# Side-chain substitutions in a minibinder against ribosomal protein uL23

The binder covers a surface of helix, strand and loop on the large ribosomal subunit protein uL23 from a Candidatus Aenigmatarchaeota archaeon. Lysine and arginine side chains lie there alongside nonpolar and neutral polar ones. All structures and binding outcomes described here come from computation, not from experiment.

Target sequence: MDPFGTLRFVLMTEKAVQMIEAQNKLVFIVNRRSDKEEIKRAIEQAFQSSVKRVNTMIDESGRKKAFVKFREPGQAGEIAIRLGII

Starting binder, 91 residues: SNLEGLSPREKLLKLMKMYIEIYVNVMNISPKSGEKAWKKIESIIKKSGGLSDDEAIDLAVDALKDFLKSKGYPDDEDFEDIKEFLRKKLQ

The binder meets the target through its first helix, its fourth helix and the loop leading into the fourth. Every substitution is made in the binder and judged against the template, the best design so far.

## Trial 1: tyrosine 19 to methionine

Tyr19, in the first helix, rests against the target's Gln23. Methionine here is predicted to bind worse, and no reliable binding arrangement emerges. A flexible chain may be a poor replacement for the broad, rigid ring.

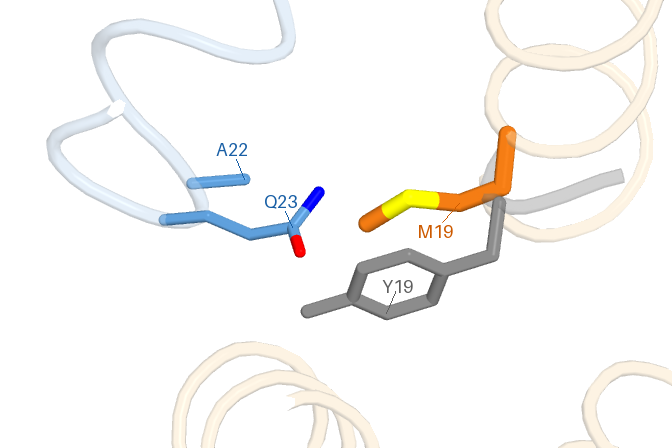
Tyrosine 19 to methionine near the target's Ala22 and Gln23, with the old side chain gray, the new one orange and target residues blue. The close-ups each come from a single predicted structure, whose polar contacts are dashed; the text follows the consensus of the predictions, so the two can differ.

## Trial 2: glutamate 21 to aspartate and proline 74 to leucine

Glu21, in the first helix, forms a salt bridge with the target's Lys15, while Pro74, in the loop, lies against the target's Asn55, Thr56, Met57 and Phe67. The variant ranks lower and cannot be placed with confidence. Either a shorter acid or a less rigid loop could be responsible.

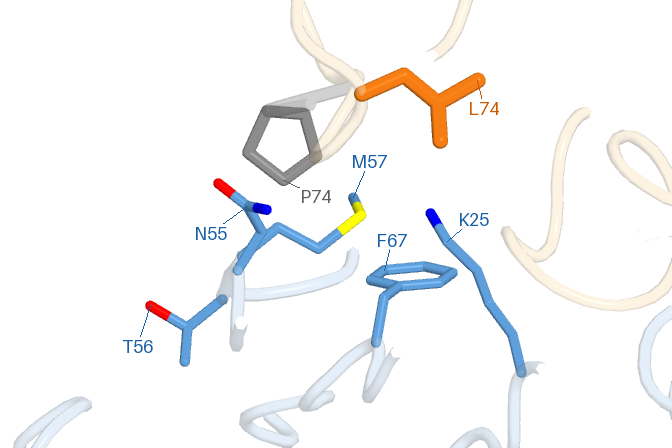
Proline 74 to leucine, overlaid on the template's pose near the target's Asn55, Thr56, Met57 and Phe67.

## Trial 3: aspartate 78 to serine and aspartate 81 to asparagine

In the fourth helix, Asp78 pairs with the target's Lys25 and Arg53 and hydrogen-bonds to its Gln23. Asp81 pairs with the target's Arg53 and Lys69. Replacing both is expected to reduce affinity, and the binder's position becomes uncertain. Neutral side chains cannot form salt bridges, a likely cost beside this basic patch.

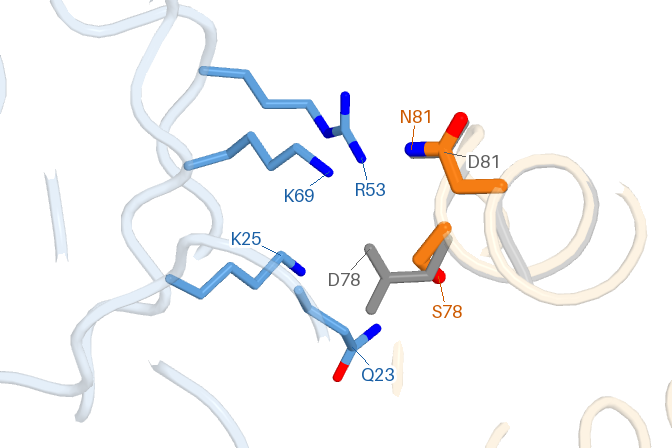
Aspartate 78 to serine and aspartate 81 to asparagine, overlaid on the template's pose near the target's Gln23, Lys25, Arg53 and Lys69.

## Trial 4: isoleucine 22 to leucine

Ile22, in the first helix, fits against the target's Gln18 and Met19. With leucine, the modelled interface deteriorates and no dependable pose is found. The two side chains are isomers, so the position of the branch may matter.

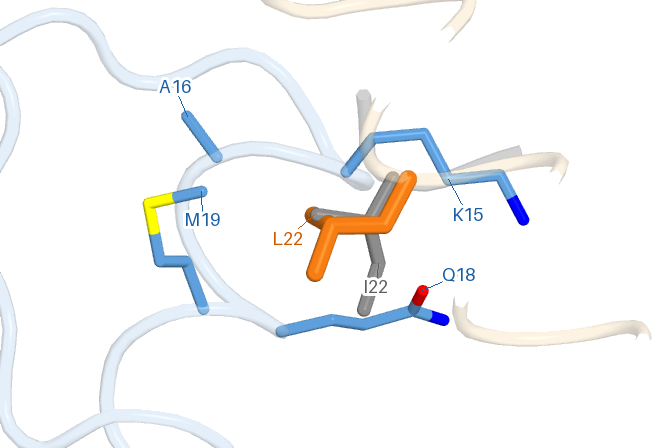
Isoleucine 22 to leucine beside the target's Lys15, Ala16, Gln18 and Met19.

## Trial 5: methionine 18 to alanine

The binder's Met18, in the first helix, only grazes the target's Ala22. The alanine variant ranks lower, with its placement unresolved. So marginal a contact does not explain the result.

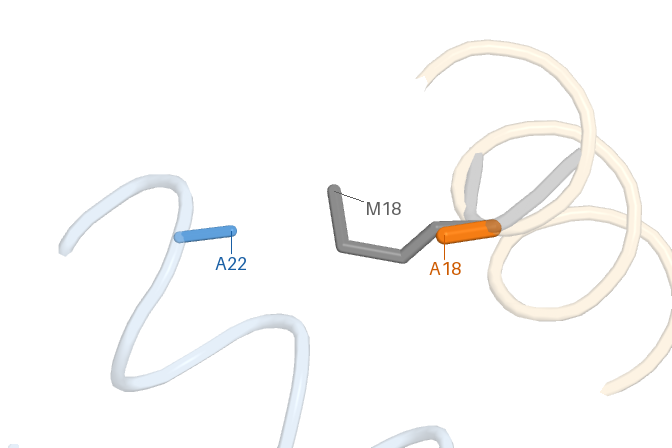
Methionine 18 to alanine, overlaid on the template's pose near the target's Ala22.

## Trial 6: glycine 72 to alanine

Gly72, in the loop, makes glancing contact with the target's Met57. Alanine is predicted to bind worse, again without a trustworthy pose. The loop may need a backbone conformation that glycine adopts more easily.

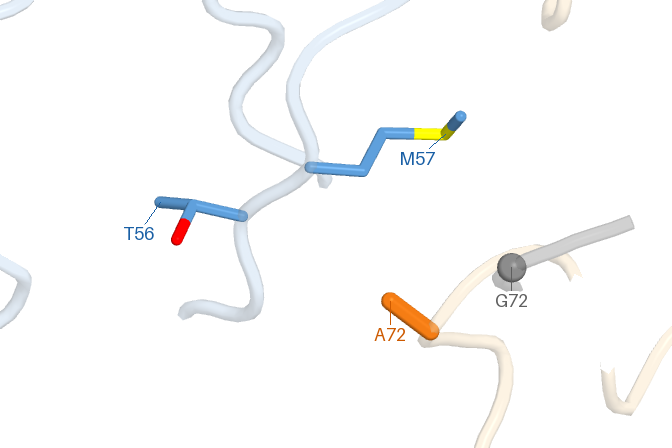
Glycine 72 to alanine, overlaid on the template's pose near the target's Thr56 and Met57.

## Trial 7: aspartate 81 to glutamate

Asp81 forms salt bridges from the fourth helix to the target's Arg53 and Lys69. Glutamate is expected to enhance affinity greatly, and this design becomes the template. Glu81 keeps those partners and also reaches the target's Lys52. The extra methylene probably carries the same charge further into the basic cluster.

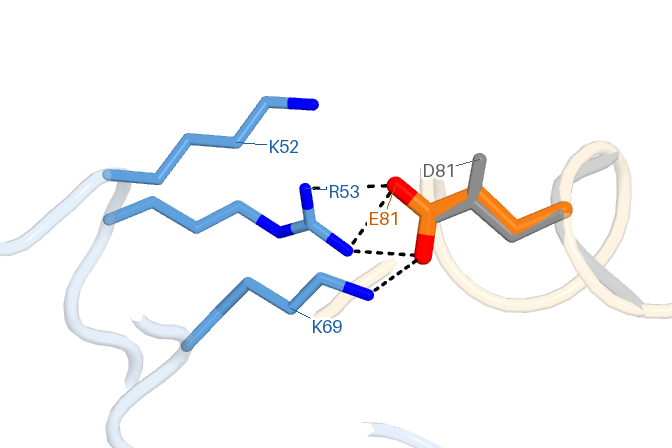
Aspartate 81 to glutamate among the target's Lys52, Arg53 and Lys69.

## Trial 8: asparagine 25 to glutamate

The binder's Asn25, in the first helix, hydrogen-bonds to the target's Thr13 and sits against both Thr13 and Lys15. The substitution ranks lower. Glu25 retains these contacts and adds a hydrogen bond to the Lys15 backbone. However, the binder's Val26 loses the target's Met19, and Pro74 loses the target's Met57 and Phe67. The longer side chain may shift the binder at the expense of nonpolar packing.

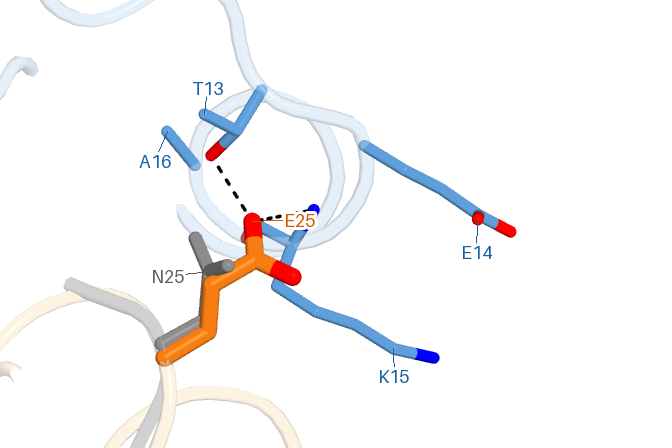
Asparagine 25 to glutamate beside the target's Thr13, Glu14, Lys15 and Ala16.

## Trial 9: tyrosine 73 to phenylalanine and aspartate 75 to glutamate

In the loop, Tyr73 hydrogen-bonds to the target's Lys25 and lies on its Phe67. Asp75 forms salt bridges with the target's Lys25 and Arg53 and a hydrogen bond with its Asn55. The modelled interface deteriorates sharply. Both new residues still touch the target, but all those polar bonds disappear, and Pro74 loses the target's Thr56, Met57 and Phe67. The loop appears to need precise polar geometry, although the blame cannot be divided between the substitutions.

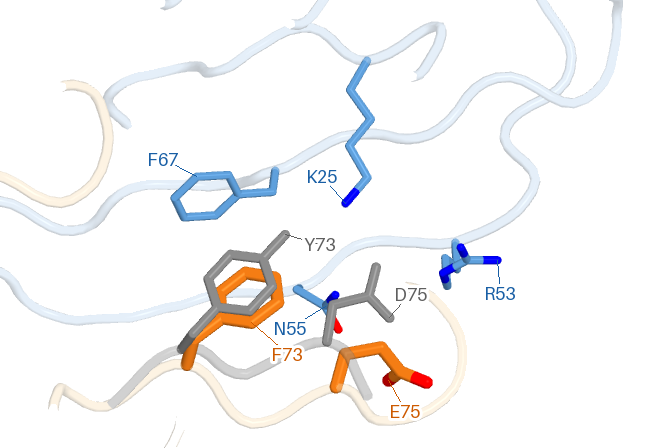
Tyrosine 73 to phenylalanine and aspartate 75 to glutamate near the target's Lys25, Arg53, Asn55 and Phe67.

## Trial 10: aspartate 75 to isoleucine

Asp75 links the loop to the target's Lys25, Arg53 and Asn55. Isoleucine is predicted to bind far worse and yields no convincing pose. A hydrocarbon side chain presumably leaves these polar groups without a partner.

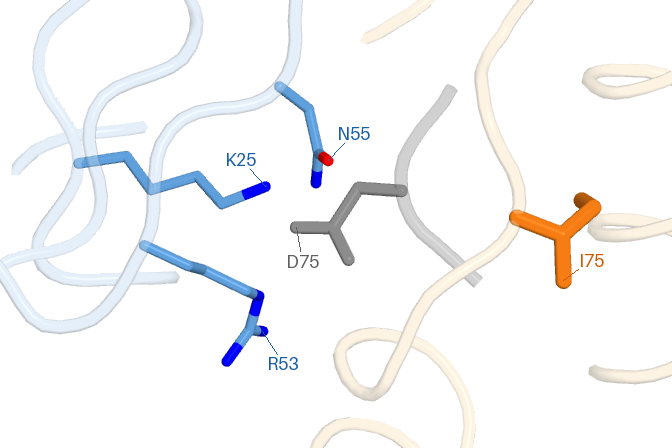
Aspartate 75 to isoleucine facing the target's Lys25, Arg53 and Asn55.

## Trial 11: valine 26 to isoleucine and asparagine 28 to glutamate

Val26, in the first helix, nestles among the target's Leu11, Ala16, Met19, Val27 and Phe67, with a backbone hydrogen bond to its Lys65. Asn28, in the following loop, brushes the target's Asp59, Glu60 and Lys65. The pair ranks much lower. Ile26 exchanges Leu11 for Lys15, and the binder's Asn25 stops packing against the target's Thr13. Glu28 gains a salt bridge to Lys65 but approaches the like-charged Asp59. Crowding, repulsion or both may outweigh the new bridge.

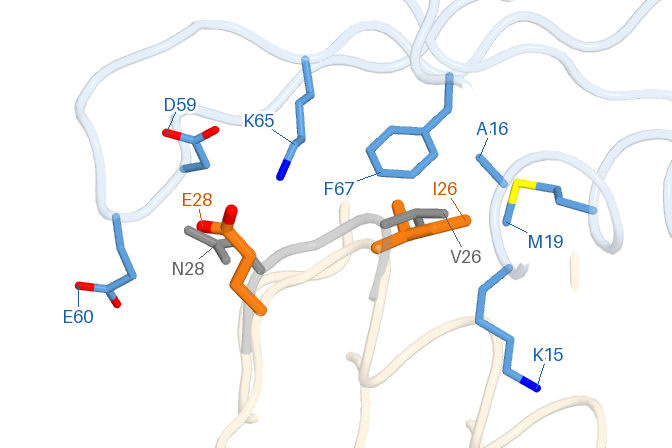
Valine 26 to isoleucine and asparagine 28 to glutamate near the target's Ala16, Met19, Asp59, Lys65 and Phe67.

## Trial 12: aspartate 75 to serine

The Asp75 carboxylate engages the target's Lys25, Arg53 and Asn55. Serine is expected to reduce affinity severely. Ser75 hardly reaches Arg53 and Asn55, while Pro74 loses the target's Thr56 and Met57, and Val26 loses the target's Met19. Taken with the glutamate and isoleucine variants, this suggests that the site needs both the charge and the length of aspartate.

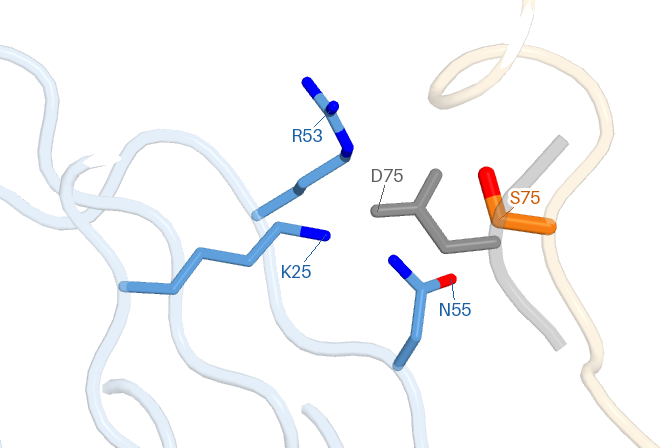
Aspartate 75 to serine near the target's Lys25, Arg53 and Asn55.

## Trial 13: alanine 37 to glutamate and phenylalanine 85 to glutamate

Neither Ala37, in the second helix, nor Phe85, in the fourth, has a stable contact with the target. The modelled interface improves, and both substitutions join the template. The glutamates also stay clear of the target. Elsewhere, the binder's Tyr23 gains packing against the target's Gln23, while its Asn25, Val26 and Pro74 each lose some. These shifts do not explain the gain, although added negative charge might complement the basic surface from a distance.

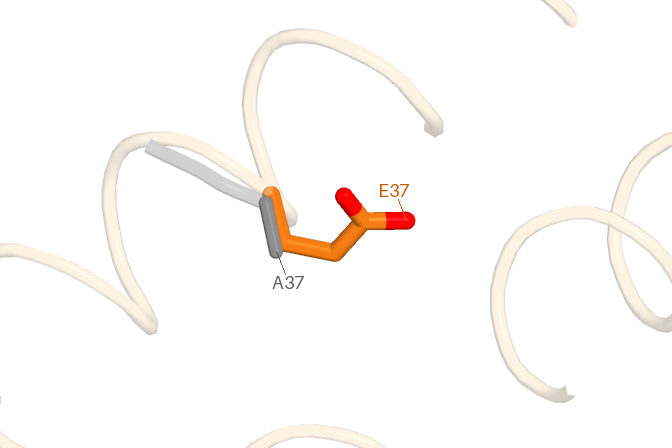
Alanine 37 to glutamate, with no target residue near enough to be drawn.

## Trial 14: glutamate 21 to aspartate and tyrosine 73 to alanine

Glu21 pairs with the target's Lys15, and Tyr73 contacts its Lys25 and Phe67. This combination is predicted to bind much worse. Asp21 still touches Lys15 but forms no salt bridge. Ala73 lies against the target's Met57 and Phe67, with no hydrogen bond to Lys25. Either shortened side chain could account for the decline.

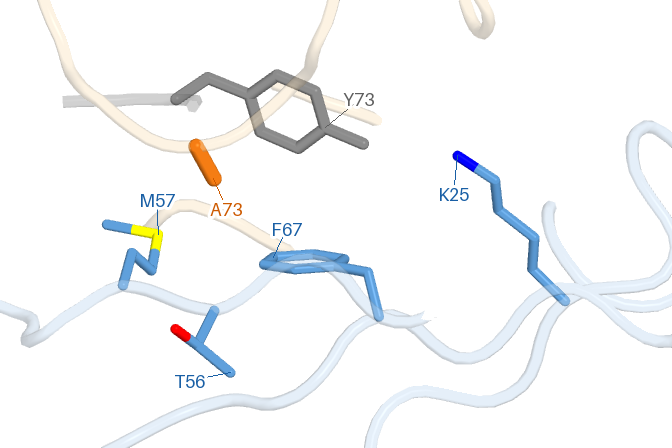
Tyrosine 73 to alanine near the target's Lys25, Thr56, Met57 and Phe67.

## Trial 15: lysine 71 to tryptophan and glutamate 81 to tryptophan

Lys71, in the third helix, skims the target's Met57, whereas Glu81 bridges to its Lys52, Arg53 and Lys69. The variant ranks far lower. Trp71 remains peripheral, and Trp81 leans on the target's Gln23, against which the binder's Tyr19 and Tyr23 no longer pack. Val26 regains the target's Met19. Losing the salt bridges is a plausible cause, though this trial does not isolate it.

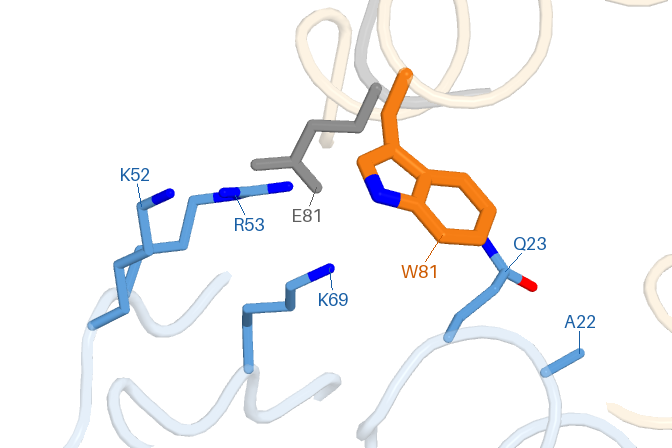
Glutamate 81 to tryptophan near the target's Ala22, Gln23, Lys52, Arg53 and Lys69.

## Trial 16: glutamate 21 to alanine and tyrosine 23 to aspartate

Glu21 pairs with the target's Lys15. Tyr23, also in the first helix, lies against the target's Met19 and Gln23 and hydrogen-bonds to the latter. A large reduction in affinity is expected, and no clear binding mode emerges. Removing the salt bridge may contribute, as may placing a charge where a ring covered methionine.

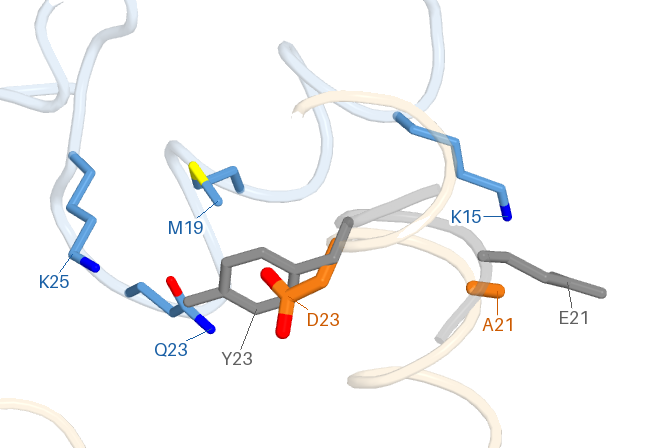
Glutamate 21 to alanine and tyrosine 23 to aspartate near the target's Lys15, Met19, Gln23 and Lys25.

## Trial 17: glutamate 4 to lysine and asparagine 25 to aspartate

Glu4, in the binder's opening loop, has no lasting target contact. Asn25 hydrogen-bonds to the target's Thr13 and rests on its Lys15. The design is predicted to bind better and becomes the template. Lys4 remains outside the interface, and Asp25 keeps the same contacts, so contacts alone do not explain the gain. Aspartate may offer favorable charge near Lys15 without the length of glutamate, but a role for Lys4 cannot be excluded.

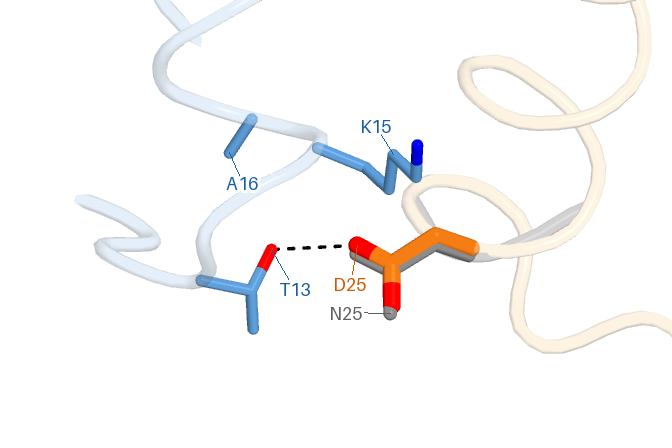
Asparagine 25 to aspartate beside the target's Thr13, Lys15 and Ala16.

## Trial 18: tyrosine 23 to phenylalanine

Tyr23 covers the target's Met19 and hydrogen-bonds to its Gln23. The modelled interface is essentially unchanged in quality, and the template keeps tyrosine. Phe23 preserves the Met19 contact without the hydrogen bond, suggesting that the ring matters more than the hydroxyl.

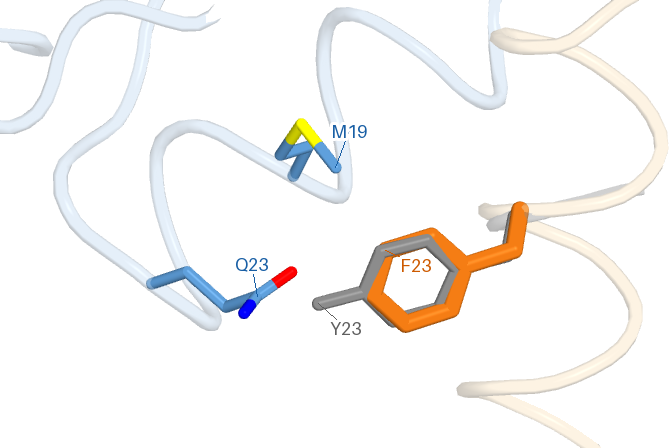
Tyrosine 23 to phenylalanine beside the target's Met19 and Gln23.

## Trial 19: tyrosine 19 to asparagine

The Tyr19 ring lies against the target's Gln23. Asparagine ranks much lower and is not retained. Asn19 makes only faint contact with Gln23. Together with the methionine result, this points to a need for a large, flat side chain.

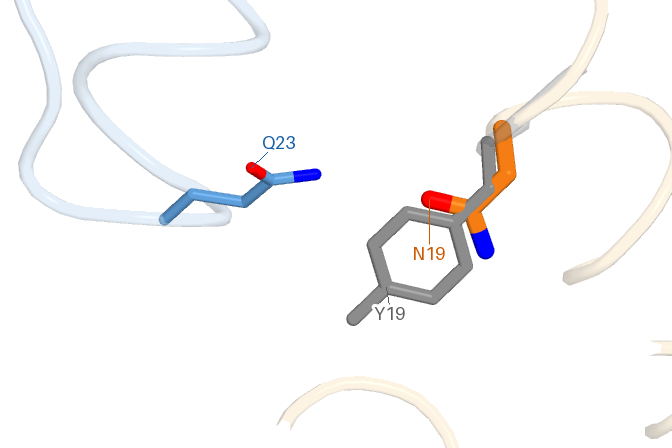
Tyrosine 19 to asparagine near the target's Gln23.

## The resulting design and the target's preferences

The best design is the template from trial 17. It carries glutamate 4 to lysine, asparagine 25 to aspartate, alanine 37 to glutamate, aspartate 81 to glutamate and phenylalanine 85 to glutamate. It is predicted to bind far better than the starting binder, with a confidently modelled interface.

Final sequence: SNLKGLSPREKLLKLMKMYIEIYVDVMNISPKSGEKEWKKIESIIKKSGGLSDDEAIDLAVDALKDFLKSKGYPDDEDFEEIKEELRKKLQ

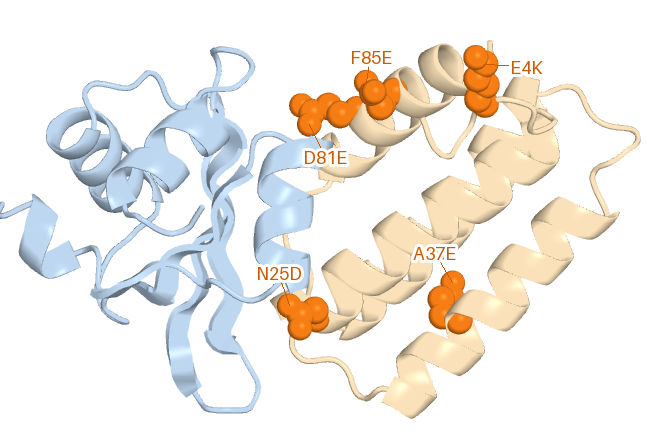
The final complex, with the target pale blue, the binder pale orange and side chains that differ from the start shown as orange spheres.

The predictions favor acids of the proper length opposite the target's Lys25, Lys52, Arg53 and Lys69. The clearest preferences are aspartate at binder position 75 and glutamate at 81, supported by salt bridges from Glu77 and Asp78. In the adjoining loop they favor keeping Gly72, Tyr73 and Pro74, although the last two are changed only in combinations.

Along the binder's first helix, the predictions favor tyrosine at 19 against the target's Gln23, and isoleucine at 22 and an aromatic ring at 23 against its Met19. Met18 is also best retained. Paired substitutions give more tentative support to valine at 26 in the nonpolar patch, glutamate at 21 for the target's Lys15, and a short aspartate at 25 for its Thr13.

The predictions argue against neutralizing the interface acids, giving up the aromatic rings or, less certainly, placing an acid near the target's Asp59. They also caution against treating similar side chains as interchangeable, since a moved branch or one added methylene can change the outcome.